The site on this ABM domain-containing protein from Alteromonadaceae posed a problem of mixed chemistry. Its largely helical surface put leucine, valine, alanine and phenylalanine beside histidines, threonines and charged side chains, so a binder had to cover nonpolar surface while accommodating groups that normally interact with water.

Target sequence: MSVKRRRTFHLSGINPRQKKELMMTVCVIATARTSLSDAAKVTALFETLQEHSRKEEGCIQYDLGLREVDEEVEVLVMEQWTSQAALDDHMTLPHFTAFQEVSEGLIKDVTMHVYTLHS

The starting design, a 65-residue minibinder that met the site with two helices: MKKTEKEKEFEKRLKKYIENAEAALEMAALLYDMDPDPSRKKVEKILDIAAEYLEDALELVKENQ

Computed backbone of the complex, before any changes:
């Protein structure tokens, strides 16, 4: 079978620091802007991403917020993951990678901040 | 109780590959709502994501006959 395959990076023997990181809950706060005219379609795209993200074993929270500012819409994504590894896996999955392709050119001013859950 | 743990693991993995392919196709279906004239390259990239998971699913079935 001659099909393009996604290259996976396998680490043999996870070191103690990586193991500790795998055990810590992480929080993500992300935002993106879109035009009012695109807002309904972009919101639907984020809702599809949310639906599939919530099915991941490592997903604790995946919630969307919306606000309207100066004829734009800002989408807020509030996420929690069981570990950094779970977040990393999330970003390799097809609902995420396809979302990136489909959303290209429709969203702007994307920010993403990752936190270790303190309490 | 009718299935071995190995059979349960196989079914879990297969279901996951199928679900991943479905997710990519769901995003692909939204593509034309987002962009009425997408480049063929973008269409190919999104379909390749789904195709890769389907090929993995097929290979898993063949390996577990």
């Amino acid at each position: 079978m001659s099909v393009k395959r996604r290259r996976t990076f396998h680490l043999s023997g996870i070191n103690p620091r990586q193991k500790k990181e795998l055990m810590m809950t992480v929080c993500v706060i992300a935002t993106a802007r879109t035009s009012l005219s695109d807002a309904a379609k972009v919101t639907a795209l984020f809702e599809t991403l949310q639906e599939h993200s919530r099915k991941e074993e490592g997903c604790i929270q995946y919630d969307l917020g919306l606000r309207e500012v100066d004829e734009e819409v800002e989408v807020l994504v509030m996420e929690q993951w069981t570990s950094q590894a779970a977040l990393d896996d999330h970003m390799t999955l097809p609902h995420f990678t396809a979302f990136q392709e489909v959303s290209e050119g429709l969203i702007k001013d994307v920010t993403m901040h990752v936190y270790t859950l303190h309490s | 109780m009718k299935k071995t743990e190995k059979e349960k693991e196989f079914e879990k993995r297969l279901k996951k590959y199928i679900e991943n392919a479905e997710a990519a196709l769901e995003m692909a279906a939204l593509l034309y709502d987002m962009d009425p004239d997408p480049s063929r390259k973008k269409v190919e990239k999104i379909l390749d994501i789904a195709a890769e998971y389907l090929e993995d699913a097929l290979e898993l079935v063949k390996e577990n006959q």

All structures and effects on binding here were computed, and none was tested experimentally. Each mutant was compared with the parent sequence, meaning the best design up to that point.

## D56Y

The D56Y mutation moved predicted binding upward. Position 56 sat in helix 2 of the binder, where neither the aspartate nor the tyrosine held a lasting contact with the target. The differences appeared elsewhere: binder L30 picked up target A44, binder K42 gained a hydrogen bond to the backbone of target E104, and binder E26 stopped packing against target H52 while keeping its hydrogen bond.

Replacing a negative charge with an aromatic ring might have altered how the helix settled, but the contacts offered no direct explanation. D56Y was carried forward.

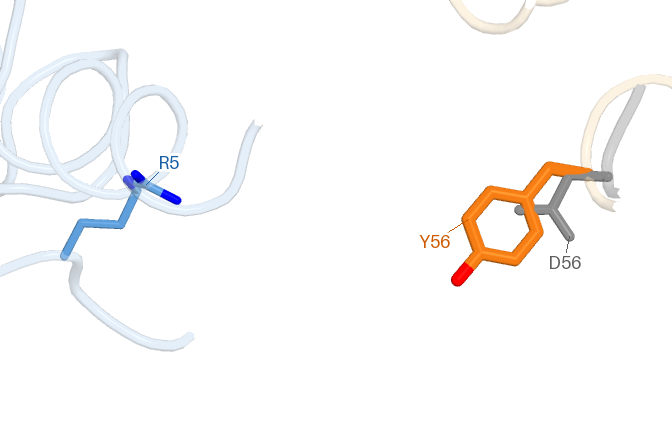
D56Y, with the old binder side chain in gray, the new one in orange and target R5 in blue. In every panel, a dashed line is a polar contact in that particular model; only those that persist from model to model count as bonds in the text.

## M27Q

For the M27Q mutant, predicted affinity fell relative to the parent sequence. In helix 1, the methionine had rested against target T48, L49, A98 and F99. Glutamine kept all of these except L49 and formed hydrogen bonds to the backbone of target L45 and H95. Among the surrounding shifts, binder L30 let go of target T48.

Glutamine is close to methionine in size, but its amide is costly to take out of water. In this largely nonpolar pocket, the new hydrogen bonds probably failed to repay that cost. Methionine stayed.

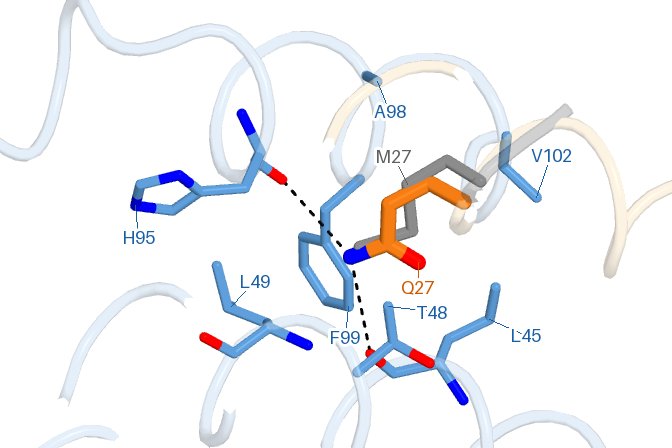
Binder mutation M27Q among target L45, T48, L49, H95, A98, F99 and V102.

## E26K

Against the parent sequence, E26K was predicted to bind more weakly. The helix 1 glutamate had hydrogen-bonded to target H52 while lying near the negative charge of target E51. Reversing the charge removed that potential repulsion, yet lysine formed no salt bridge with E51. It lay against target T48 and gave up the bond to H52.

A salt bridge did appear between binder K45 and target E101, without rescuing the mutant. The long, flexible lysine may simply have found no good partner for its charge here, and it was not kept.

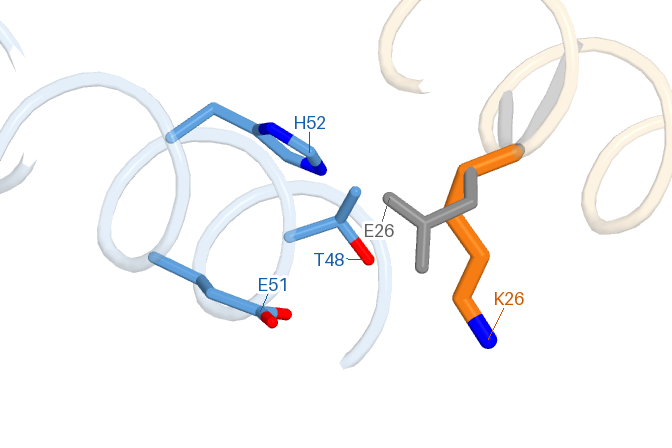
E26K on the binder, beside target T48, E51 and H52.

## E26A

The modeled interface of E26A was likely about as good as that of the parent sequence. Alanine removed both the hydrogen bond to target H52 and the like-charge pairing with target E51, leaving a methyl group against the histidine. Binder L30, L31 and K42 also lost interactions with target A44, V102 and E101, respectively.

One reading was that the glutamate's benefit and cost roughly canceled. The hydrogen bond was evidently dispensable, so its loss alone could not account for the lysine result. The parent sequence was unchanged.

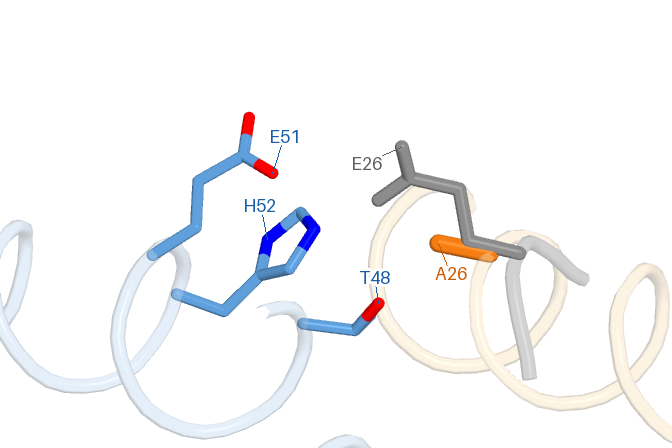
E26A on the binder, shown with target T48, E51 and H52.

## Y53V

The predicted effect of Y53V on binding was severely detrimental. The tyrosine in helix 2 had leaned on target P94, a familiar pairing in which an aromatic face covers a proline ring. The valine mutant could not be placed reliably on the target, so there were no new contacts to interpret.

Valine is shorter, and its branch at the beta carbon makes it a relatively poor helix former. Lost reach or a disturbed helix could each have contributed. Tyrosine was retained.

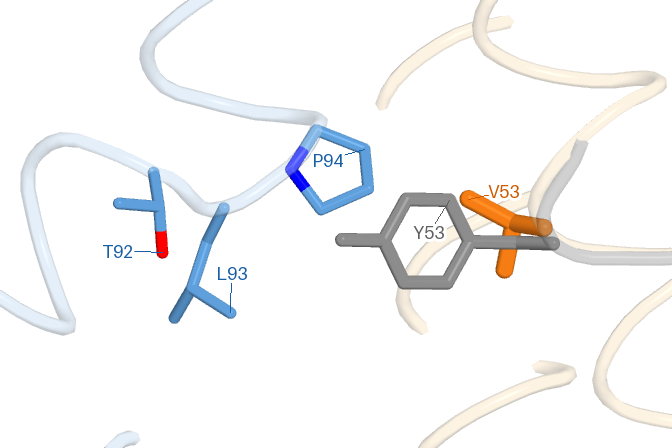
Binder mutation Y53V with target T92, L93 and P94.

## E26I

With E26I, the direction of predicted binding was downward. Isoleucine only grazed target T48 and H52, whereas glutamate had made a hydrogen bond to the histidine.

Because alanine had been tolerated at this helix 1 position, the trouble probably came from what isoleucine introduced: branched, nonpolar bulk beside polar residues, with little packing in return. None of the replacements had shown that escaping the charge of target E51 was enough for a gain, and E26 remained.

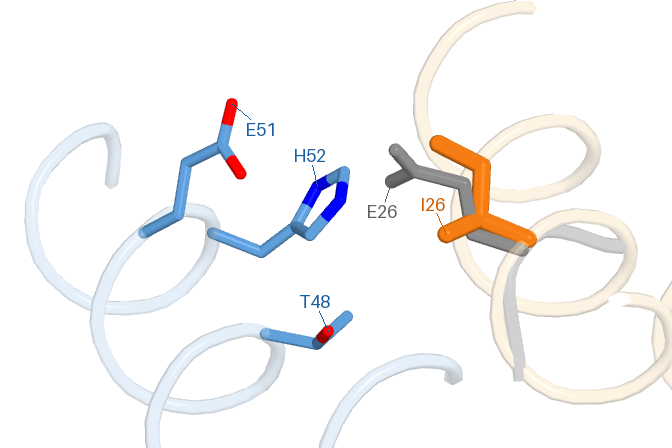
E26I on the binder, alongside target T48, E51 and H52.

## L31V

Modeled affinity for the L31V mutant dropped below that of the parent sequence. Both side chains reached target V102 from helix 1, so the immediate partner did not change. However, binder L30 lost its packing with target T48 and binder K42 lost its packing with target E101, although binder K45 gained a salt bridge to that glutamate.

The shorter, beta-branched valine may have kept its contact at the expense of the neighboring fit. The mutation was discarded.

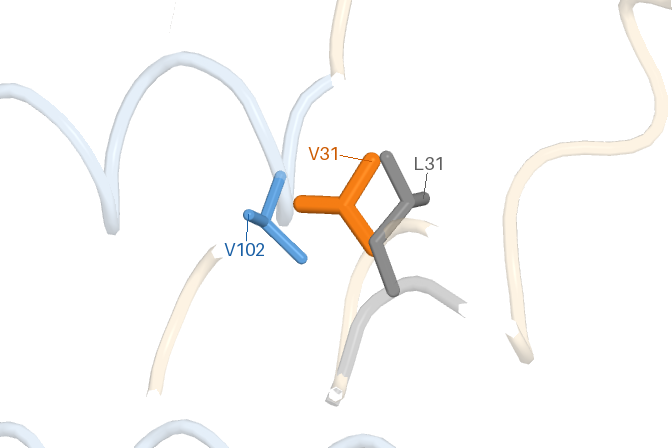
Binder mutation L31V and target V102.

## L31W

L31W came out far weaker than the parent sequence in the predictions. Tryptophan still met target V102, as leucine had, and the contacts alone did not explain so large a loss.

A plausible inference was that the rigid indole was too bulky for the space. With both a smaller and a larger hydrophobic residue faring worse, position 31 appeared to depend on shape as well as nonpolar character. Leucine stayed in place.

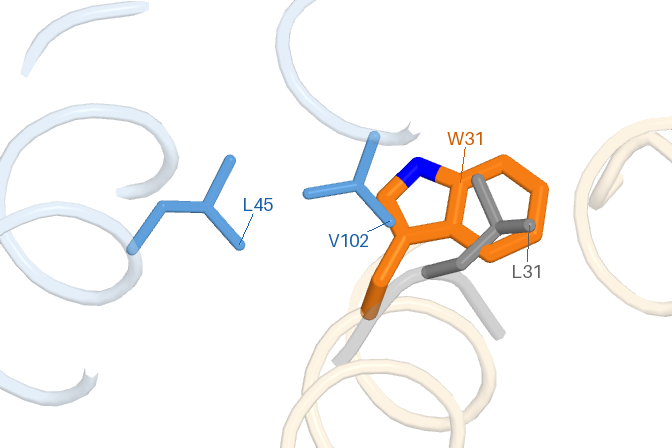
L31W on the binder, with target L45 and V102.

## I49M

The computed interface for I49M was likely better than that of the parent sequence. From helix 2, isoleucine had touched target P94, T97 and A98, whereas methionine kept only T97 and A98. Around it, binder I46 gained packing against target A98, and binder K45 exchanged simple packing on target E101 for a salt bridge. Binder K42 lost its hydrogen bond to the backbone of target E104.

The flexible, unbranched methionine may have let helix 2 seat more comfortably. The salt bridge was unlikely to be the whole story, since it had also appeared in the poorer E26K and L31V mutants. I49M joined D56Y in the parent sequence.

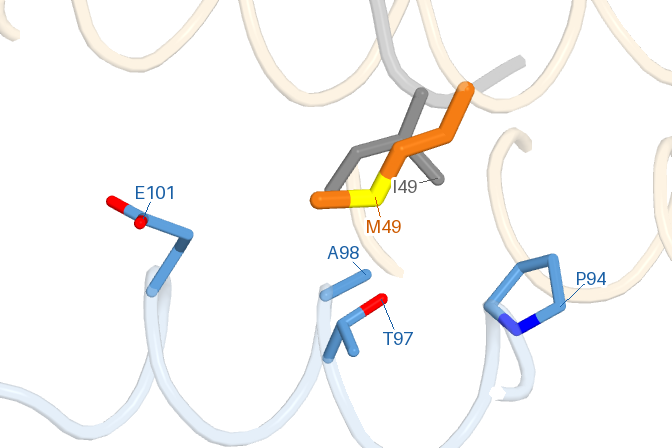
Binder mutation I49M with target P94, T97, A98 and E101.

## K12A

K12A had an essentially neutral effect on predicted binding. The helix 1 lysine had formed a salt bridge with E57 in a target loop, and alanine made no persistent contact in its place.

Salt bridges exposed to water often contribute little, because both charges are already well solvated when apart. That may have applied here, and the parent sequence kept its lysine.

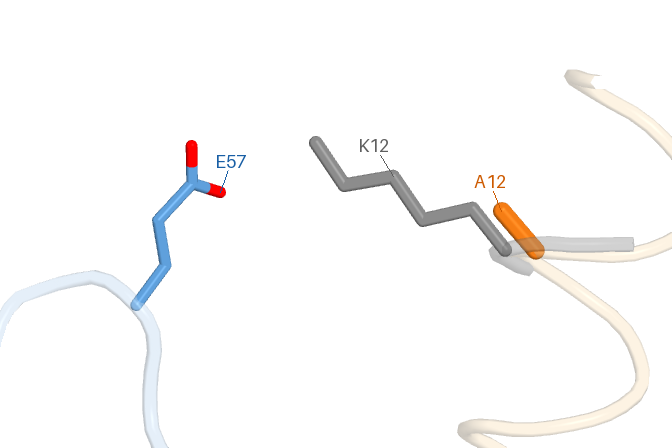
K12A on the binder, shown with target E57.

## L30N

L30N sent predicted binding downward. Leucine in helix 1 had covered target A44, L45 and T48, all on one helix. Asparagine held on to L45 and made a hydrogen bond to T48, but no longer packed against A44 or T48.

As with M27Q, an amide found a polar partner and still seemed a poor trade for nonpolar coverage. Threonine carries a methyl as well as a hydroxyl, so a leucine can be a perfectly good neighbor for it. The mutation was dropped.

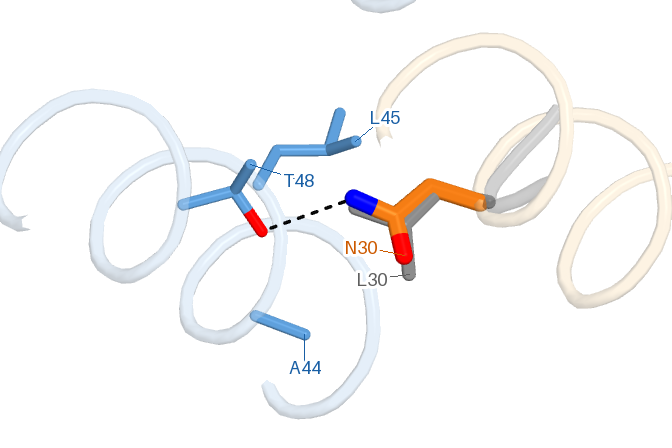
Binder mutation L30N beside target A44, L45 and T48.

## L30Y

For the L30Y mutant, expected affinity fell steeply relative to the parent sequence. Tyrosine preserved the contacts with target A44, L45 and T48 and added a hydrogen bond to T48. Other gains included a salt bridge from binder K42 to target E104. However, binder L31 came away from target V102, binder M34 lost its backbone hydrogen bond to target K41, and K42 stopped packing against target E101.

The larger ring may have wedged its neighbors out of position, so that the added contacts disguised a poorer fit. L30 was kept.

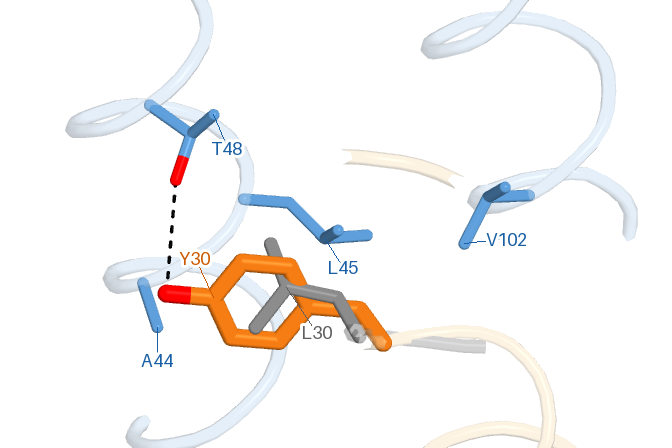
L30Y on the binder, with target A44, L45, T48 and V102.

## A24T

Compared with the parent sequence, A24T was predicted to be much weaker. Alanine and threonine at this helix 1 position both made only glancing contact with target P94 and A98. Elsewhere, binder K45 gained packing against target E101, and the backbone of binder M34 lost its hydrogen bond to target K41.

These modest changes did not account for the size of the penalty. Threonine is bulkier, more polar and less suited to helices than alanine, so it may have disturbed the binder's own packing or its close approach to the target. Alanine remained.

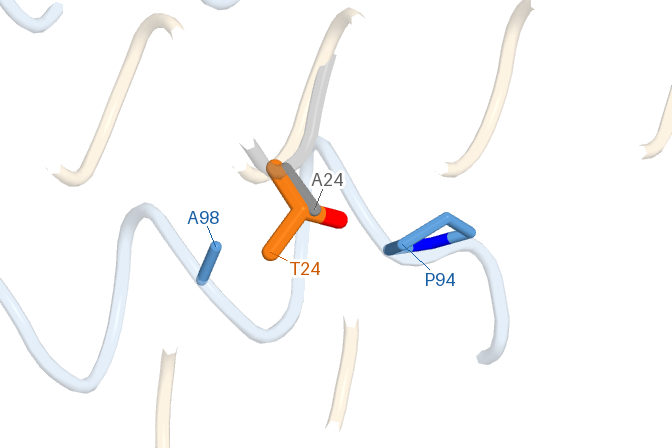
Binder mutation A24T with target P94 and A98.

## M34I

The modeled interface of M34I was probably on a par with that of the parent sequence. Methionine had extended from helix 1 to target K41, L45, V102 and L106. Isoleucine retained K41 and L45, along with the hydrogen bond from its own backbone to K41, but no longer reached V102 or L106.

Those more distant contacts apparently added little, or isoleucine made up for them by having less flexibility to lose on binding. With no clear gain, the parent sequence kept methionine.

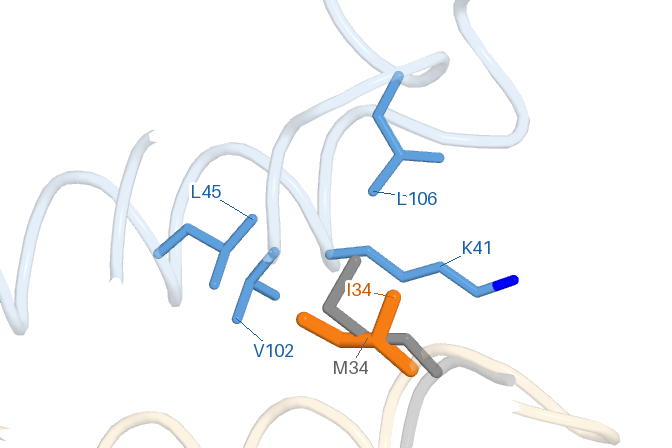
M34I on the binder, among target K41, L45, V102 and L106.

## K12Y

The computed effect of K12Y on binding was roughly neutral. Tyrosine replaced the salt bridge to target E57 with a hydrogen bond and packing against the same residue, while binder K16 gained a hydrogen bond to the backbone of target K55.

Charged, small and aromatic side chains had now performed similarly at position 12, which suggested that this part of helix 1 bore little of the load. K12Y was not carried forward.

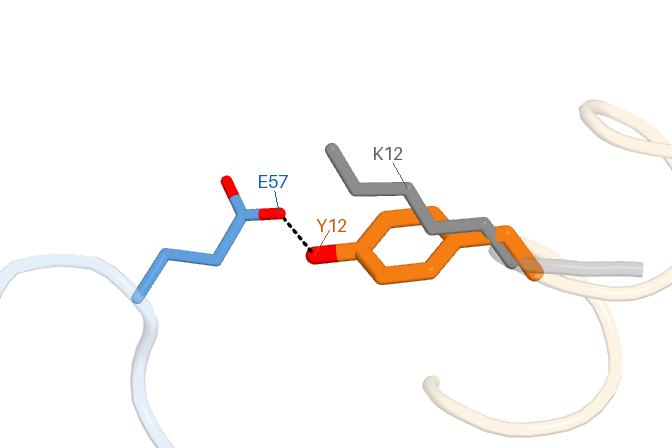
Binder mutation K12Y and target E57.

## M27F

M27F shifted predicted binding upward. Phenylalanine kept the methionine's contacts with target T48, L49, A98 and F99 and extended them to L45, H95 and V102. Nearby on helix 1, binder E26 gained packing against target T48, while binder L30 lost target A44.

The ring seemed to fill the pocket more completely, spanning both helical stretches of the site without burying a polar group as glutamine had. This position apparently had room for aromatic bulk that positions 30 and 31 lacked. M27F was kept.

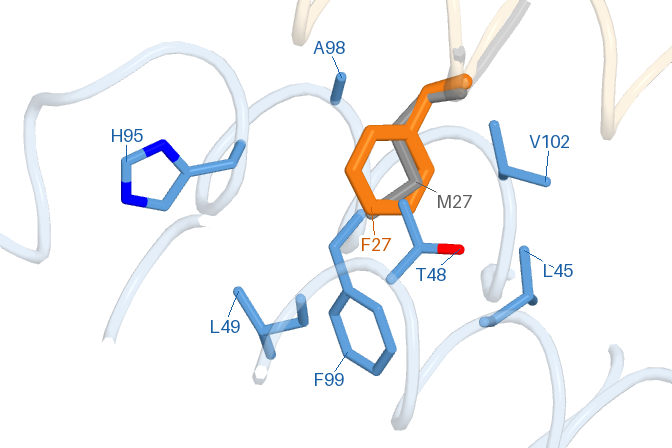
M27F on the binder, among target L45, T48, L49, H95, A98, F99 and V102.

## The final design and what the predictions favored

The best design combined D56Y, I49M and M27F. It was predicted to bind far better than the starting design, and its interface was modeled with confidence.

Final sequence: MKKTEKEKEFEKRLKKYIENAEAALEFAALLYDMDPDPSRKKVEKILDMAAEYLEYALELVKENQ

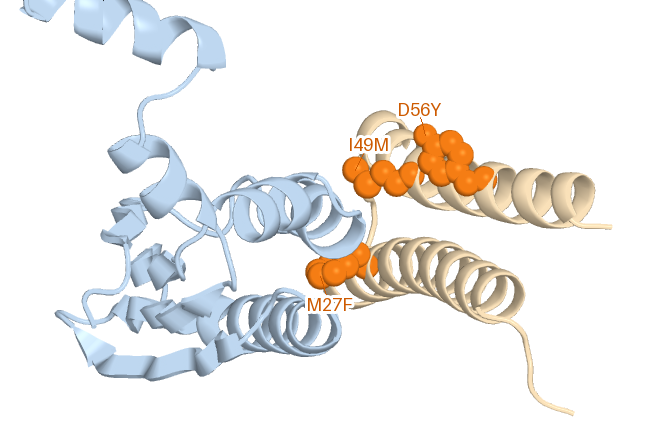
The whole final complex, with the target in pale blue, the binder in pale orange and the side chains that differ from the start as orange spheres.

The predictions favored a closely fitted nonpolar center on binder helix 1: phenylalanine at 27 in the pocket around target L49 and F99, leucine at 30 against target L45 and T48, and leucine at 31 against target V102. Position 24 did much better with alanine than threonine, while 34 accepted either methionine or isoleucine. On helix 2, they favored flexible methionine at 49 over target T97 and A98, and tyrosine at 53 on target P94. Tyrosine at 56 also helped, for reasons that remained unclear.

The polar contacts that were tested mattered less, since binder position 12 accepted varied chemistry and 26 tolerated alanine, though not lysine or isoleucine. The main things to avoid, by these predictions, were amides at 27 and 30, large aromatics at 30 and 31, and small beta-branched residues at 24, 31 and 53.